User: The target is listed as "Flagellin, PadR, transcription factor, DNA.8A".

Target sequence: MRKDIPLHQYPKDVQIATHMIGLNYKRPYIRHGRRYYKPYRNYFCSALSGPDYETLRKMEKKGYVVSGKPGEKGIYFWMTREGLDWLGEKIRIRIHDPRD

Starting binder: NEARYEFEMIKEQVRKDLKENEGIDIDDDGLPDPMQDHLGEIFDIFQEALEEGEDREIVRSLAYSDIKEAYPLFEYLKEQNQ

Structure prediction before any mutation:
């Protein structure tokens, strides 16, 4: 959503992934002409059905995210290291490991 | 602090919406320390964006979204560890 990353131009799975790690909100930093980002969050809350859920399940099959057990109010997904590397390649940002 | 007041109003709106739409009751004062720290990080980003002159309506919408997803997280994680 912020100008530095034209998120609306990316496929839906990339848009969800940037949302999961907060790149729709916090800007990456630049060092020696290269973009870097350290996630402050790594999660996405989804309903147990619908287009977000279907996209996240496809990403899970590729190894880009993992999920917890379904809860009464929904299910959380979070990015794997492989998913972060895939995302970084798509948006040309080096993504550090999340804090936890 | 004006940013602090605005952020607290957004949190209140999120809590109201979560209760009304999802049936989720959030006790903001009873949140675990890691959740308090996480909400603090979201606030820092909110404050920084406003200080940099970002569109206030956009920044508010993004903060709303982040808070809405953050509040249920710790209860969900407790359920996963049982």
């Amino acid at each position: 959503m912020r100008k530095d990353i034209p998120l609306h131009q990316y496929p839906k799975d990339v848009q969800i992934a940037t949302h999961m790690i907060g790149l729709n909100y916090k800007r990456p930093y630049i060092r020696h002409g290269r973009r870097y980002y350290k996630p402050y969050r790594n999660y996405f809350c989804s309903a147990l059905s619908g287009p977000d859920y279907e996209t996240l399940r496809k990403m899970e099959k590729k190894g880009y995210v993992v999920s917890g057990k379904p809860g009464e109010k929904g299910i959380y997904f979070w990015m794997t290291r492989e998913g972060l590397d895939w995302l970084g390649e798509k948006i040309r940002i080096r993504i550090h490991d999340p804090r936890d | 602090n004006e940013a602090r007041y605005e952020f607290e109003m957004i949190k209140e709106q999120v809590r109201k919406d979560l209760k009304e739409n999802e049936g989720i009751d959030i006790d903001d004062d009873g949140l675990p320390d890691p959740m308090q720290d996480h909400l603090g990080e979201i606030f820092d980003i909110f404050q920084e964006a406003l200080e940099e002159g970002e569109d206030r309506e956009i920044v508010r919408s993004l903060a709303y979204s982040d808070i809405k997803e953050a509040y249920p997280l710790f209860e969900y994680l407790k359920e996963q560890n049982q």

Expert: All structures and binding changes discussed here are computed predictions, not experimental observations.

User: The first variant changes the binder's helix 2: I to F at position 42 and I to Y at position 45. What happens?

Expert: I42 makes a backbone hydrogen bond with target Y25, while I45 rests against target Y25, K26 and Y40. The variant ranks far worse than the start and has no reliable predicted pose. Two added rings may crowd this patch.

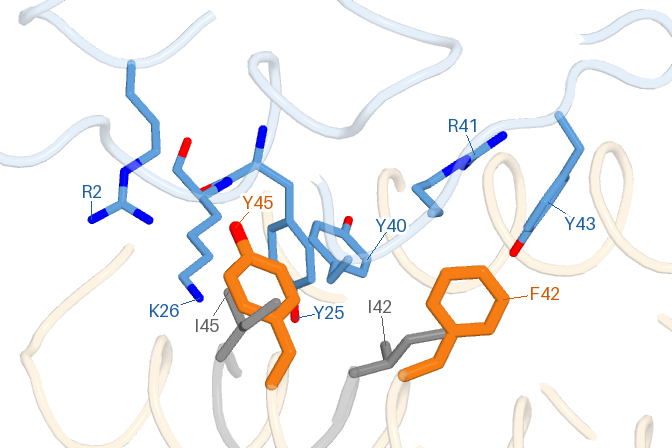
I to F at position 42 and I to Y at position 45, overlaid on the earlier pose, with old side chains gray, new ones orange and target residues, including Y25, K26 and Y40, blue. Each close-up shows one of several predicted models, with close polar atoms joined by dashes; the text goes by what most predictions agree on, which may be fewer bonds.

User: What about F to I at position 46 and E to F at position 54?

Expert: F46, in helix 2, has a backbone hydrogen bond with target Y25; loop residue E54 touches target R2 and forms a salt bridge with R27. This ranks far worse. I46 only grazes Y25, and F54 lies against target I5, Y25 and R27. New contacts, including a bridge from binder E48 to target K26, apparently cannot make up for those lost.

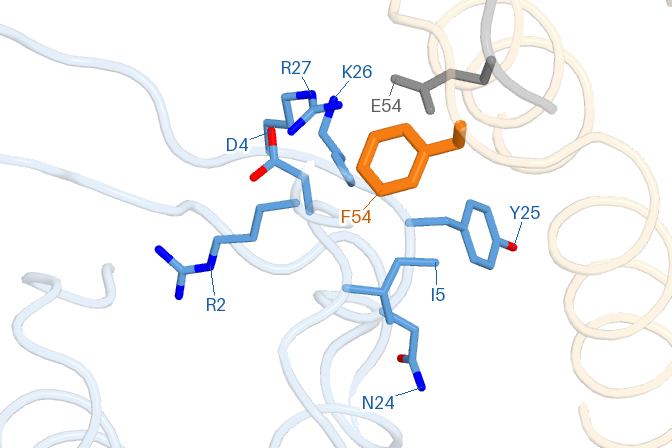
E to F at position 54, near target R2, I5, Y25 and R27.

User: And in helix 3, D to N at position 66 with L to R at position 73?

Expert: D66 touches target Y25 and Y40, hydrogen-bonds to Y40 and pairs with R41. L73 sits against target Y43 and Y76, with a backbone hydrogen bond to the latter. The pair ranks far worse, with no dependable placement. Arginine's charge may be unwelcome where leucine covers two rings, though the effects are not separated.

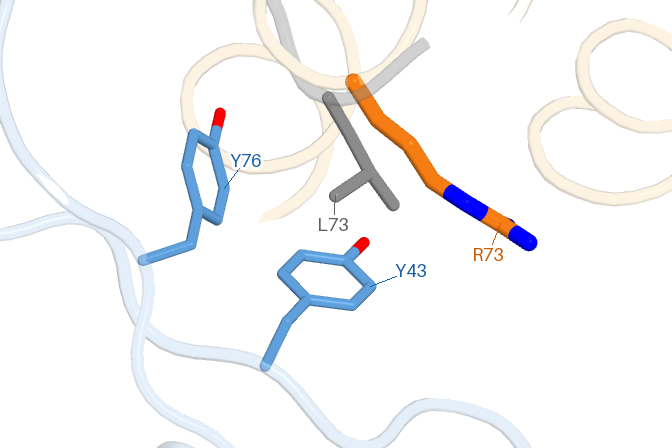
L to R at position 73, overlaid on the earlier pose beside target Y43 and Y76.

User: How do H to R at position 38 and P to L at position 72 fare?

Expert: H38, in helix 2, nestles among target Y40, R41 and Y43 and hydrogen-bonds to Y43. P72, in helix 3, just brushes target Y76. Together the mutations rank far worse, and the pose is uncertain. One possible cause is repulsion between the new arginine and target R41.

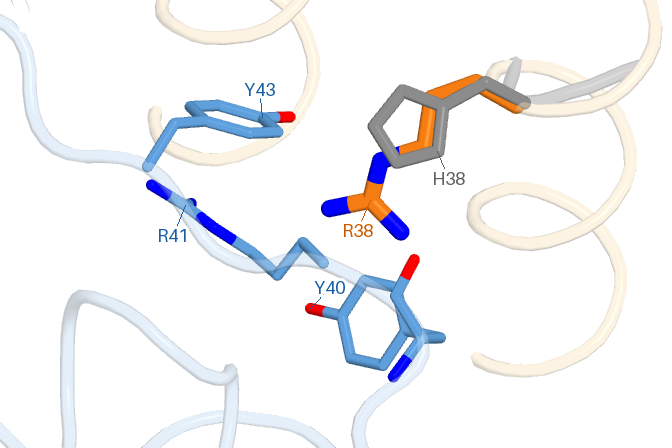
H to R at position 38, overlaid on the earlier pose near target Y40, R41 and Y43.

User: What about H to F at position 38 and L to F at position 73?

Expert: Both original residues touch target Y43, with H38 supplying a hydrogen bond. The ranking is far worse, and no trustworthy pose emerges. Phenylalanine cannot make histidine's side-chain hydrogen bond, and two larger residues may fit poorly around one tyrosine.

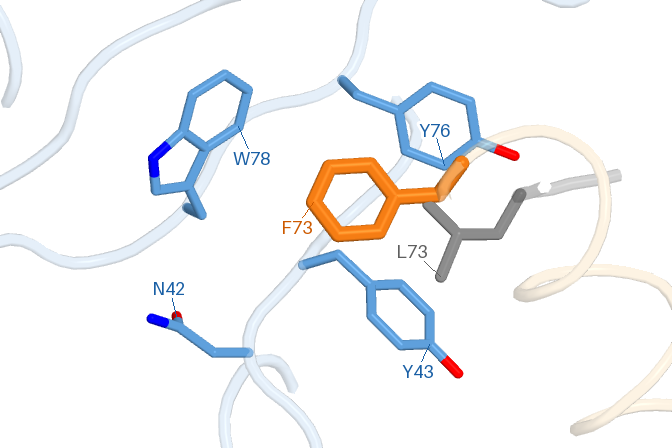
L to F at position 73, with target Y43, Y76 and W78.

User: Suppose L to F at position 73 comes with D to E at position 66?

Expert: L73 covers target Y43 and Y76, and D66 engages target Y25, Y40 and R41. This variant ranks worse. E66 keeps the hydrogen bond and salt bridge but loses the packing against the tyrosines, while F73 additionally reaches target W78. Binder I42 loses its bond with Y25, and contacts with target K73 disappear, suggesting that the larger residues shift the binder.

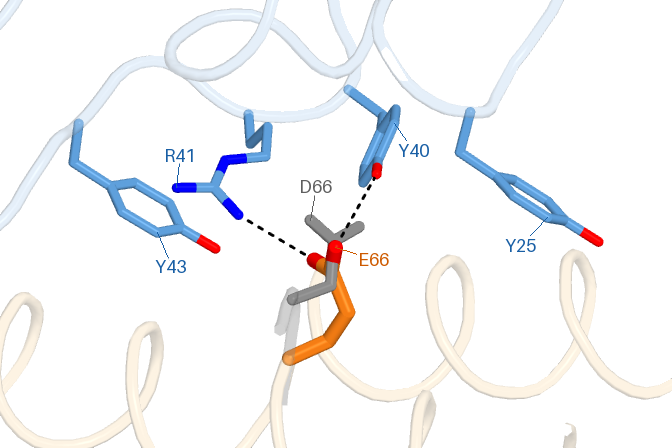
D to E at position 66, with target Y25, Y40 and R41.

User: What follows from E to P at position 54 and L to D at position 62?

Expert: E54 contacts target R2 and R27; L62, in helix 3, leans on target R2 and Y25. The design ranks worse. P54 makes no lasting contact, and D62 retains only Y25. Losing both a salt bridge and a hydrophobic side chain is a plausible cause.

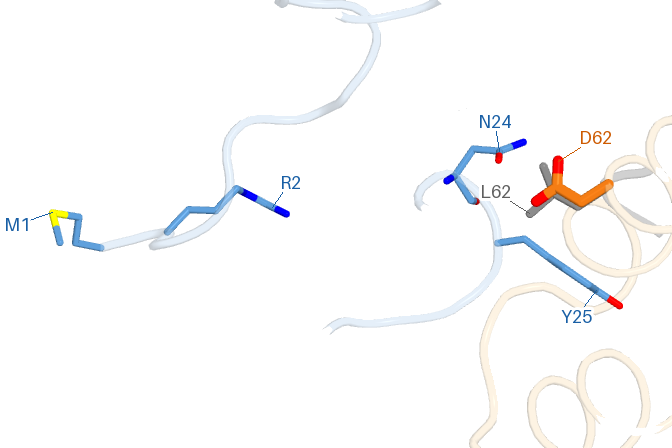
L to D at position 62, near target R2 and Y25.

User: And E to T at position 22 with Q to D at position 80?

Expert: E22, in helix 1, has a backbone hydrogen bond with target K73. Q80, in helix 3, touches target G68 and K69 and hydrogen-bonds to K69's backbone. The result ranks far worse. D80 gains a salt bridge with K69, but T22 has no steady partner, binder H38 stops packing against target Y43, and I42 loses its backbone bond. These scattered losses may outweigh the bridge.

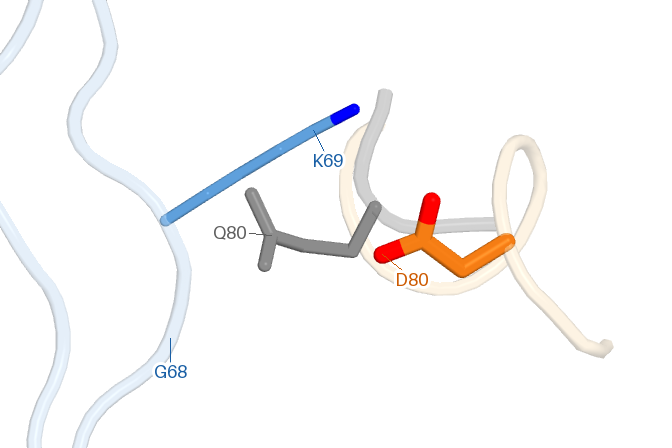
Q to D at position 80, beside target G68 and K69.

User: In helix 2, what about E to Y at position 41 and I to Y at position 45?

Expert: E41 forms a salt bridge with target R99, and I45 meets target Y25, K26 and Y40. This one ranks worse. Y41 rests against Y40 and R99, and Y45 keeps isoleucine's partners. Although binder E48 gains a bridge to K26, the bridge to R99 is gone and binder D66 leaves Y25, so the extra bulk may disturb the fit.

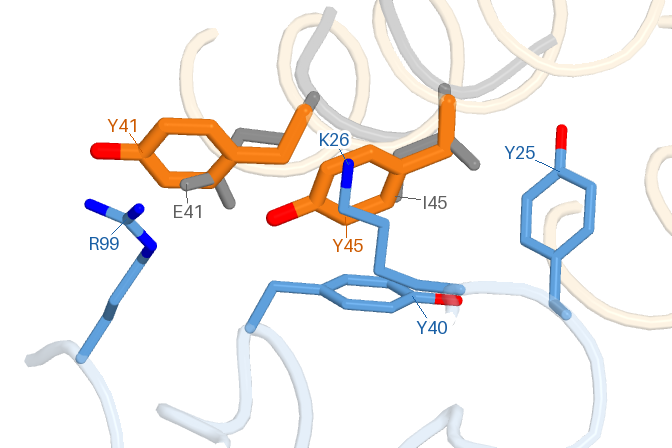
E to Y at position 41 and I to Y at position 45, with target Y25, K26, Y40 and R99.

User: How about E to W at position 54 and L to H at position 73?

Expert: E54 pairs with target R27, while L73 lies against target Y43 and Y76. The variant ranks far worse and cannot be placed with confidence. It removes a complementary charge and makes a hydrophobic contact more polar; either could be responsible.

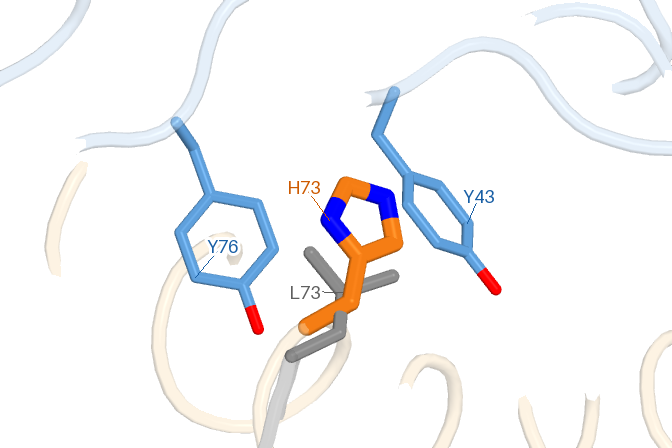
L to H at position 73, beside target Y43 and Y76.

User: What do A to M at position 70 and L to P at position 73 do?

Expert: A70 makes only glancing contact with target Y43, which L73 also touches. These helix 3 mutations rank far worse, leaving the pose unresolved. Proline lacks the backbone NH that helical hydrogen bonding needs and may distort the helix; methionine may also lack room.

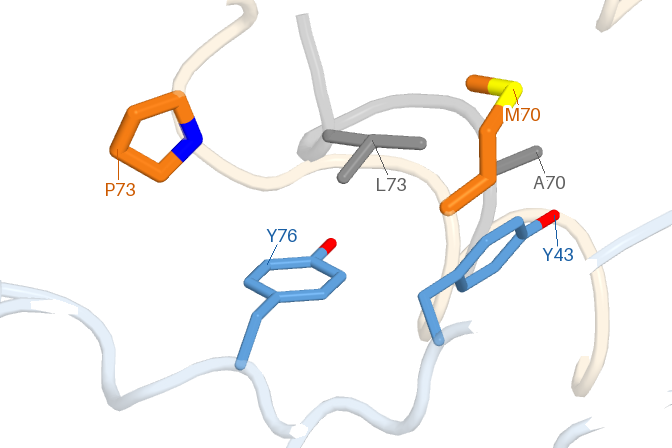
A to M at position 70 and L to P at position 73, overlaid on the earlier pose near target Y43 and Y76.

User: And E to K at position 22 with E to L at position 69?

Expert: E22 has its backbone bond with target K73. E69, in helix 3, touches and hydrogen-bonds to target H19, forms a salt bridge with R41 and has a backbone bond with target Y76. The ranking is about the same, so neither mutation is kept. Both backbone bonds survive, and L69 settles against target H19, Y43 and C45. That packing may offset the lost polar contacts.

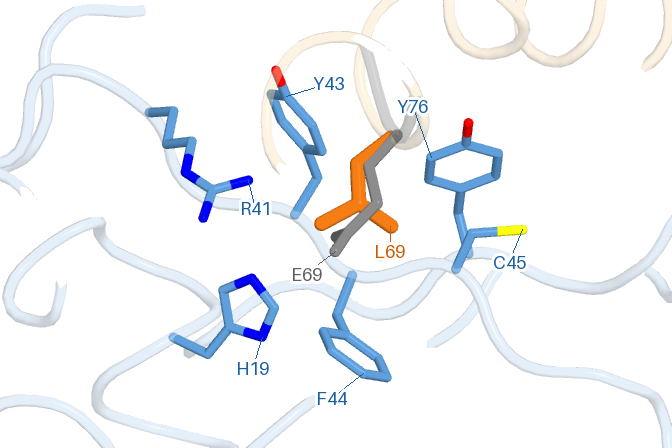
E to L at position 69, among target H19, R41, Y43 and C45.

User: What if E to L at position 69 accompanies I to D at position 42?

Expert: E69 engages target H19 and R41, and I42 has its backbone bond with target Y25. This combination ranks far worse, without a credible pose. Since L69 is tolerated in the previous variant, suspicion falls on D42, whose charge may be costly to bury near the target's tyrosines.

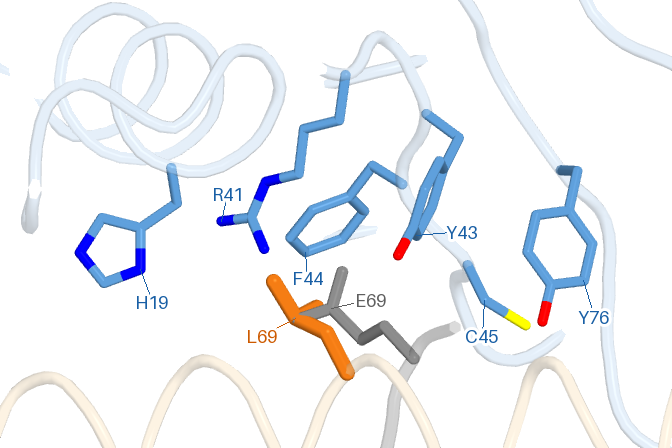
E to L at position 69, with target H19, R41, Y43 and Y76.

User: What about I to F at position 42 and E to Y at position 69?

Expert: Again the original partners include target Y25 for I42, and target H19 and R41 for E69. The pair ranks far worse, and its contacts cannot be assigned reliably. Every variant replacing I42 has fared badly, hinting that isoleucine's shape matters, though it never changes alone. The start remains the best design so far.

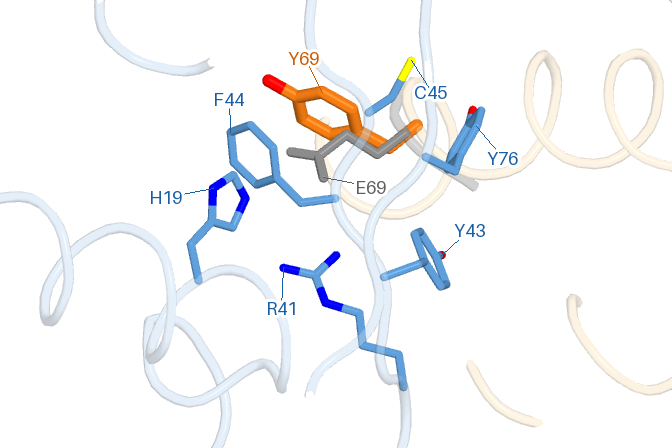
E to Y at position 69, near target H19, R41 and Y43.

User: How do E to D at position 22 and D to N at position 66 fare?

Expert: E22 has the backbone bond with target K73; D66 touches target Y25 and Y40 and pairs with R41. This variant ranks far better and becomes the best design so far, so both mutations carry forward. D22 keeps the backbone bond. N66 rests on Y25 and hydrogen-bonds to Y40 and R41, while binder I42 gains contact with Y40, although two hydrogen bonds with target Y76 are lost. A neutral amide may be easier to bury among tyrosines than aspartate, but neither mutation can be credited alone.

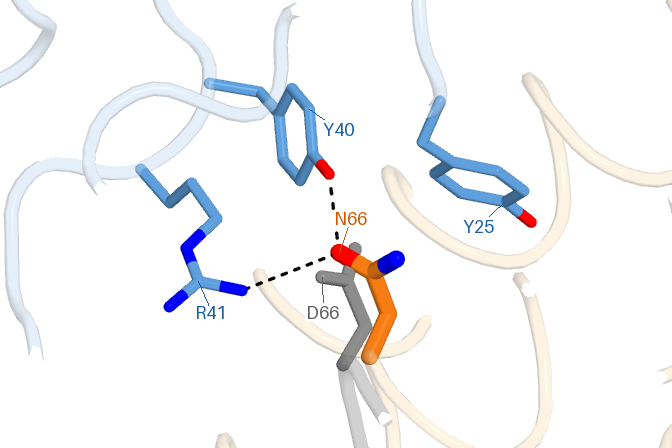
D to N at position 66, with target Y25, Y40 and R41.

User: On that design, what about P to Q at position 72 and L to M at position 73?

Expert: P72 scarcely reaches target Y76, while L73 contacts both that residue and target Y43. The pair ranks better and is kept in the new best design so far. Q72 adds a backbone hydrogen bond with target Y76, and M73 preserves leucine's contacts. Binder E79 now touches target G71 and E72, bonding to the latter's backbone, while binder I24 leaves target K73. Removing proline may regularize helix 3, and flexible methionine may adapt well to the rings.

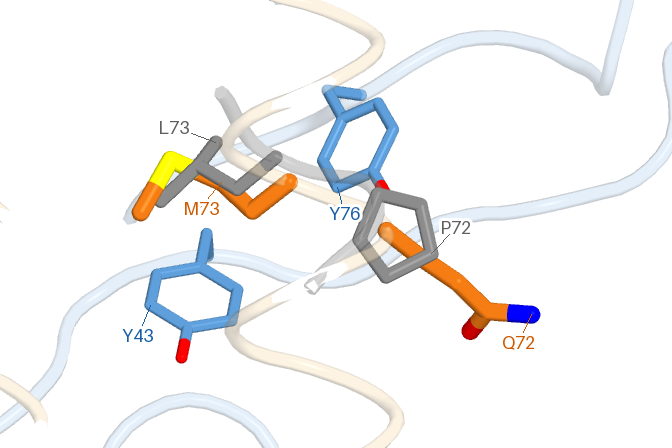
P to Q at position 72 and L to M at position 73, beside target Y43 and Y76.

User: What happens with E to T at position 54 and Y to D at position 76?

Expert: E54 contacts target R2 and R27. The binder's Y76, in helix 3, lies against target G71 and Y76 and hydrogen-bonds to the backbone of target K69. The variant ranks far worse than the best design so far, with no reliable placement. Threonine cannot form the salt bridge and aspartate cannot replace the ring, so both ends of the interface probably suffer.

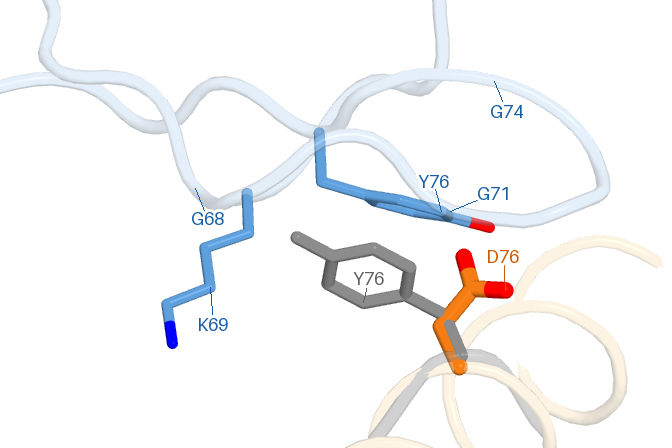
Y to D at position 76, overlaid on the earlier pose near target K69, G71 and Y76.

User: And D to E at position 25 with N to E at position 66?

Expert: Binder D25, in a loop, has no stable target contact. N66 now touches target Y25 and Y40 and hydrogen-bonds to Y40. The ranking is essentially unchanged, and neither mutation carries forward. E25 still has no steady partner; E66 keeps asparagine's contacts and adds a salt bridge with target R41. The contacts do not explain why this brings no gain, but neutrality at position 66 appears unnecessary.

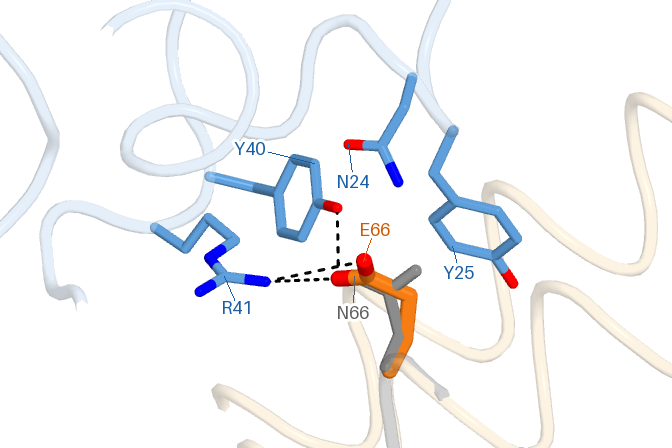
N to E at position 66, with target Y25, Y40 and R41.

User: What about L to E at position 62 and E to Q at position 79?

Expert: Both sit in helix 3. L62 meets target R2 and Y25, and E79 touches target G71 and the like-charged E72. This ranks far worse, with an uncertain pose. Glutamine should ease the repulsion, so putting a charge in place of leucine seems the likelier problem, consistent with the earlier aspartate variant there.

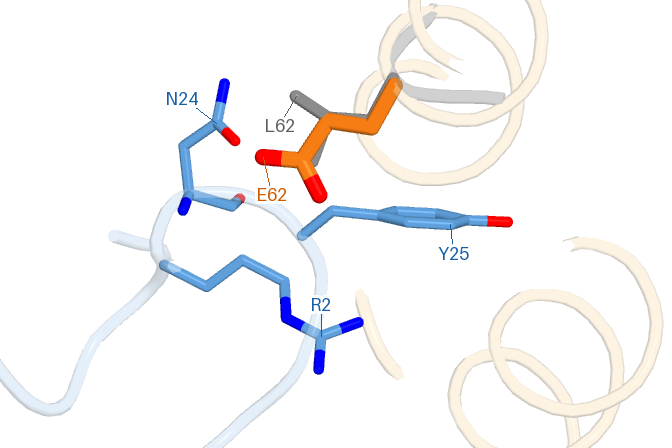
L to E at position 62, overlaid on the earlier pose near target R2, N24 and Y25.

User: Which design is best overall?

Expert: It carries E to D at position 22, D to N at position 66, P to Q at position 72 and L to M at position 73. It ranks far better than the start, and its interface is predicted with confidence.

Its sequence is: NEARYEFEMIKEQVRKDLKENDGIDIDDDGLPDPMQDHLGEIFDIFQEALEEGEDREIVRSLAYSNIKEAYQMFEYLKEQNQ

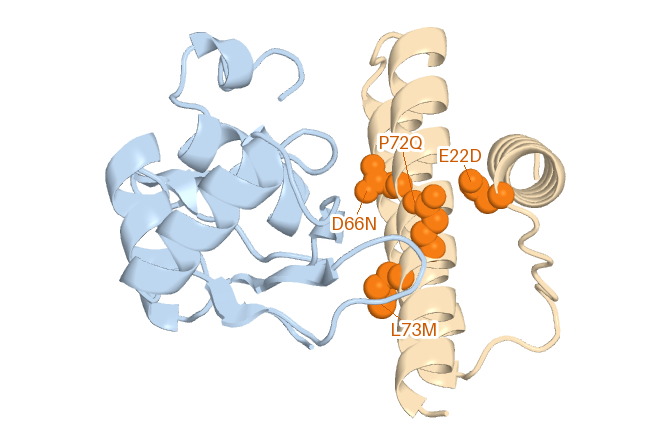
The whole final complex, with the target pale blue, the binder pale orange and side chains that differ from the start as orange spheres.

User: What does this target want from a binder?

Expert: The predictions favor helices 2 and 3 covering the target's tyrosines with moderately sized hydrophobic side chains: I42, I45 and L62 around target Y25 and Y40, and methionine or leucine at position 73 against target Y43 and Y76. They also favor retaining binder H38, F46 and Y76, and the acidic E52 and E54 facing target R27.

Position 66 suits a polar side chain that hydrogen-bonds to target Y40, with asparagine and glutamate comparable in the final setting. Position 69 appears to accept glutamate or leucine, and glutamine in place of proline at position 72 is favored alongside M73.

Variants with added rings at positions 42 or 45, acids at 42, 62 or 76, arginine or phenylalanine at 38, or arginine, histidine, phenylalanine or proline at 73 are disfavored. Because the mutations come in pairs, each single-position preference remains an inference.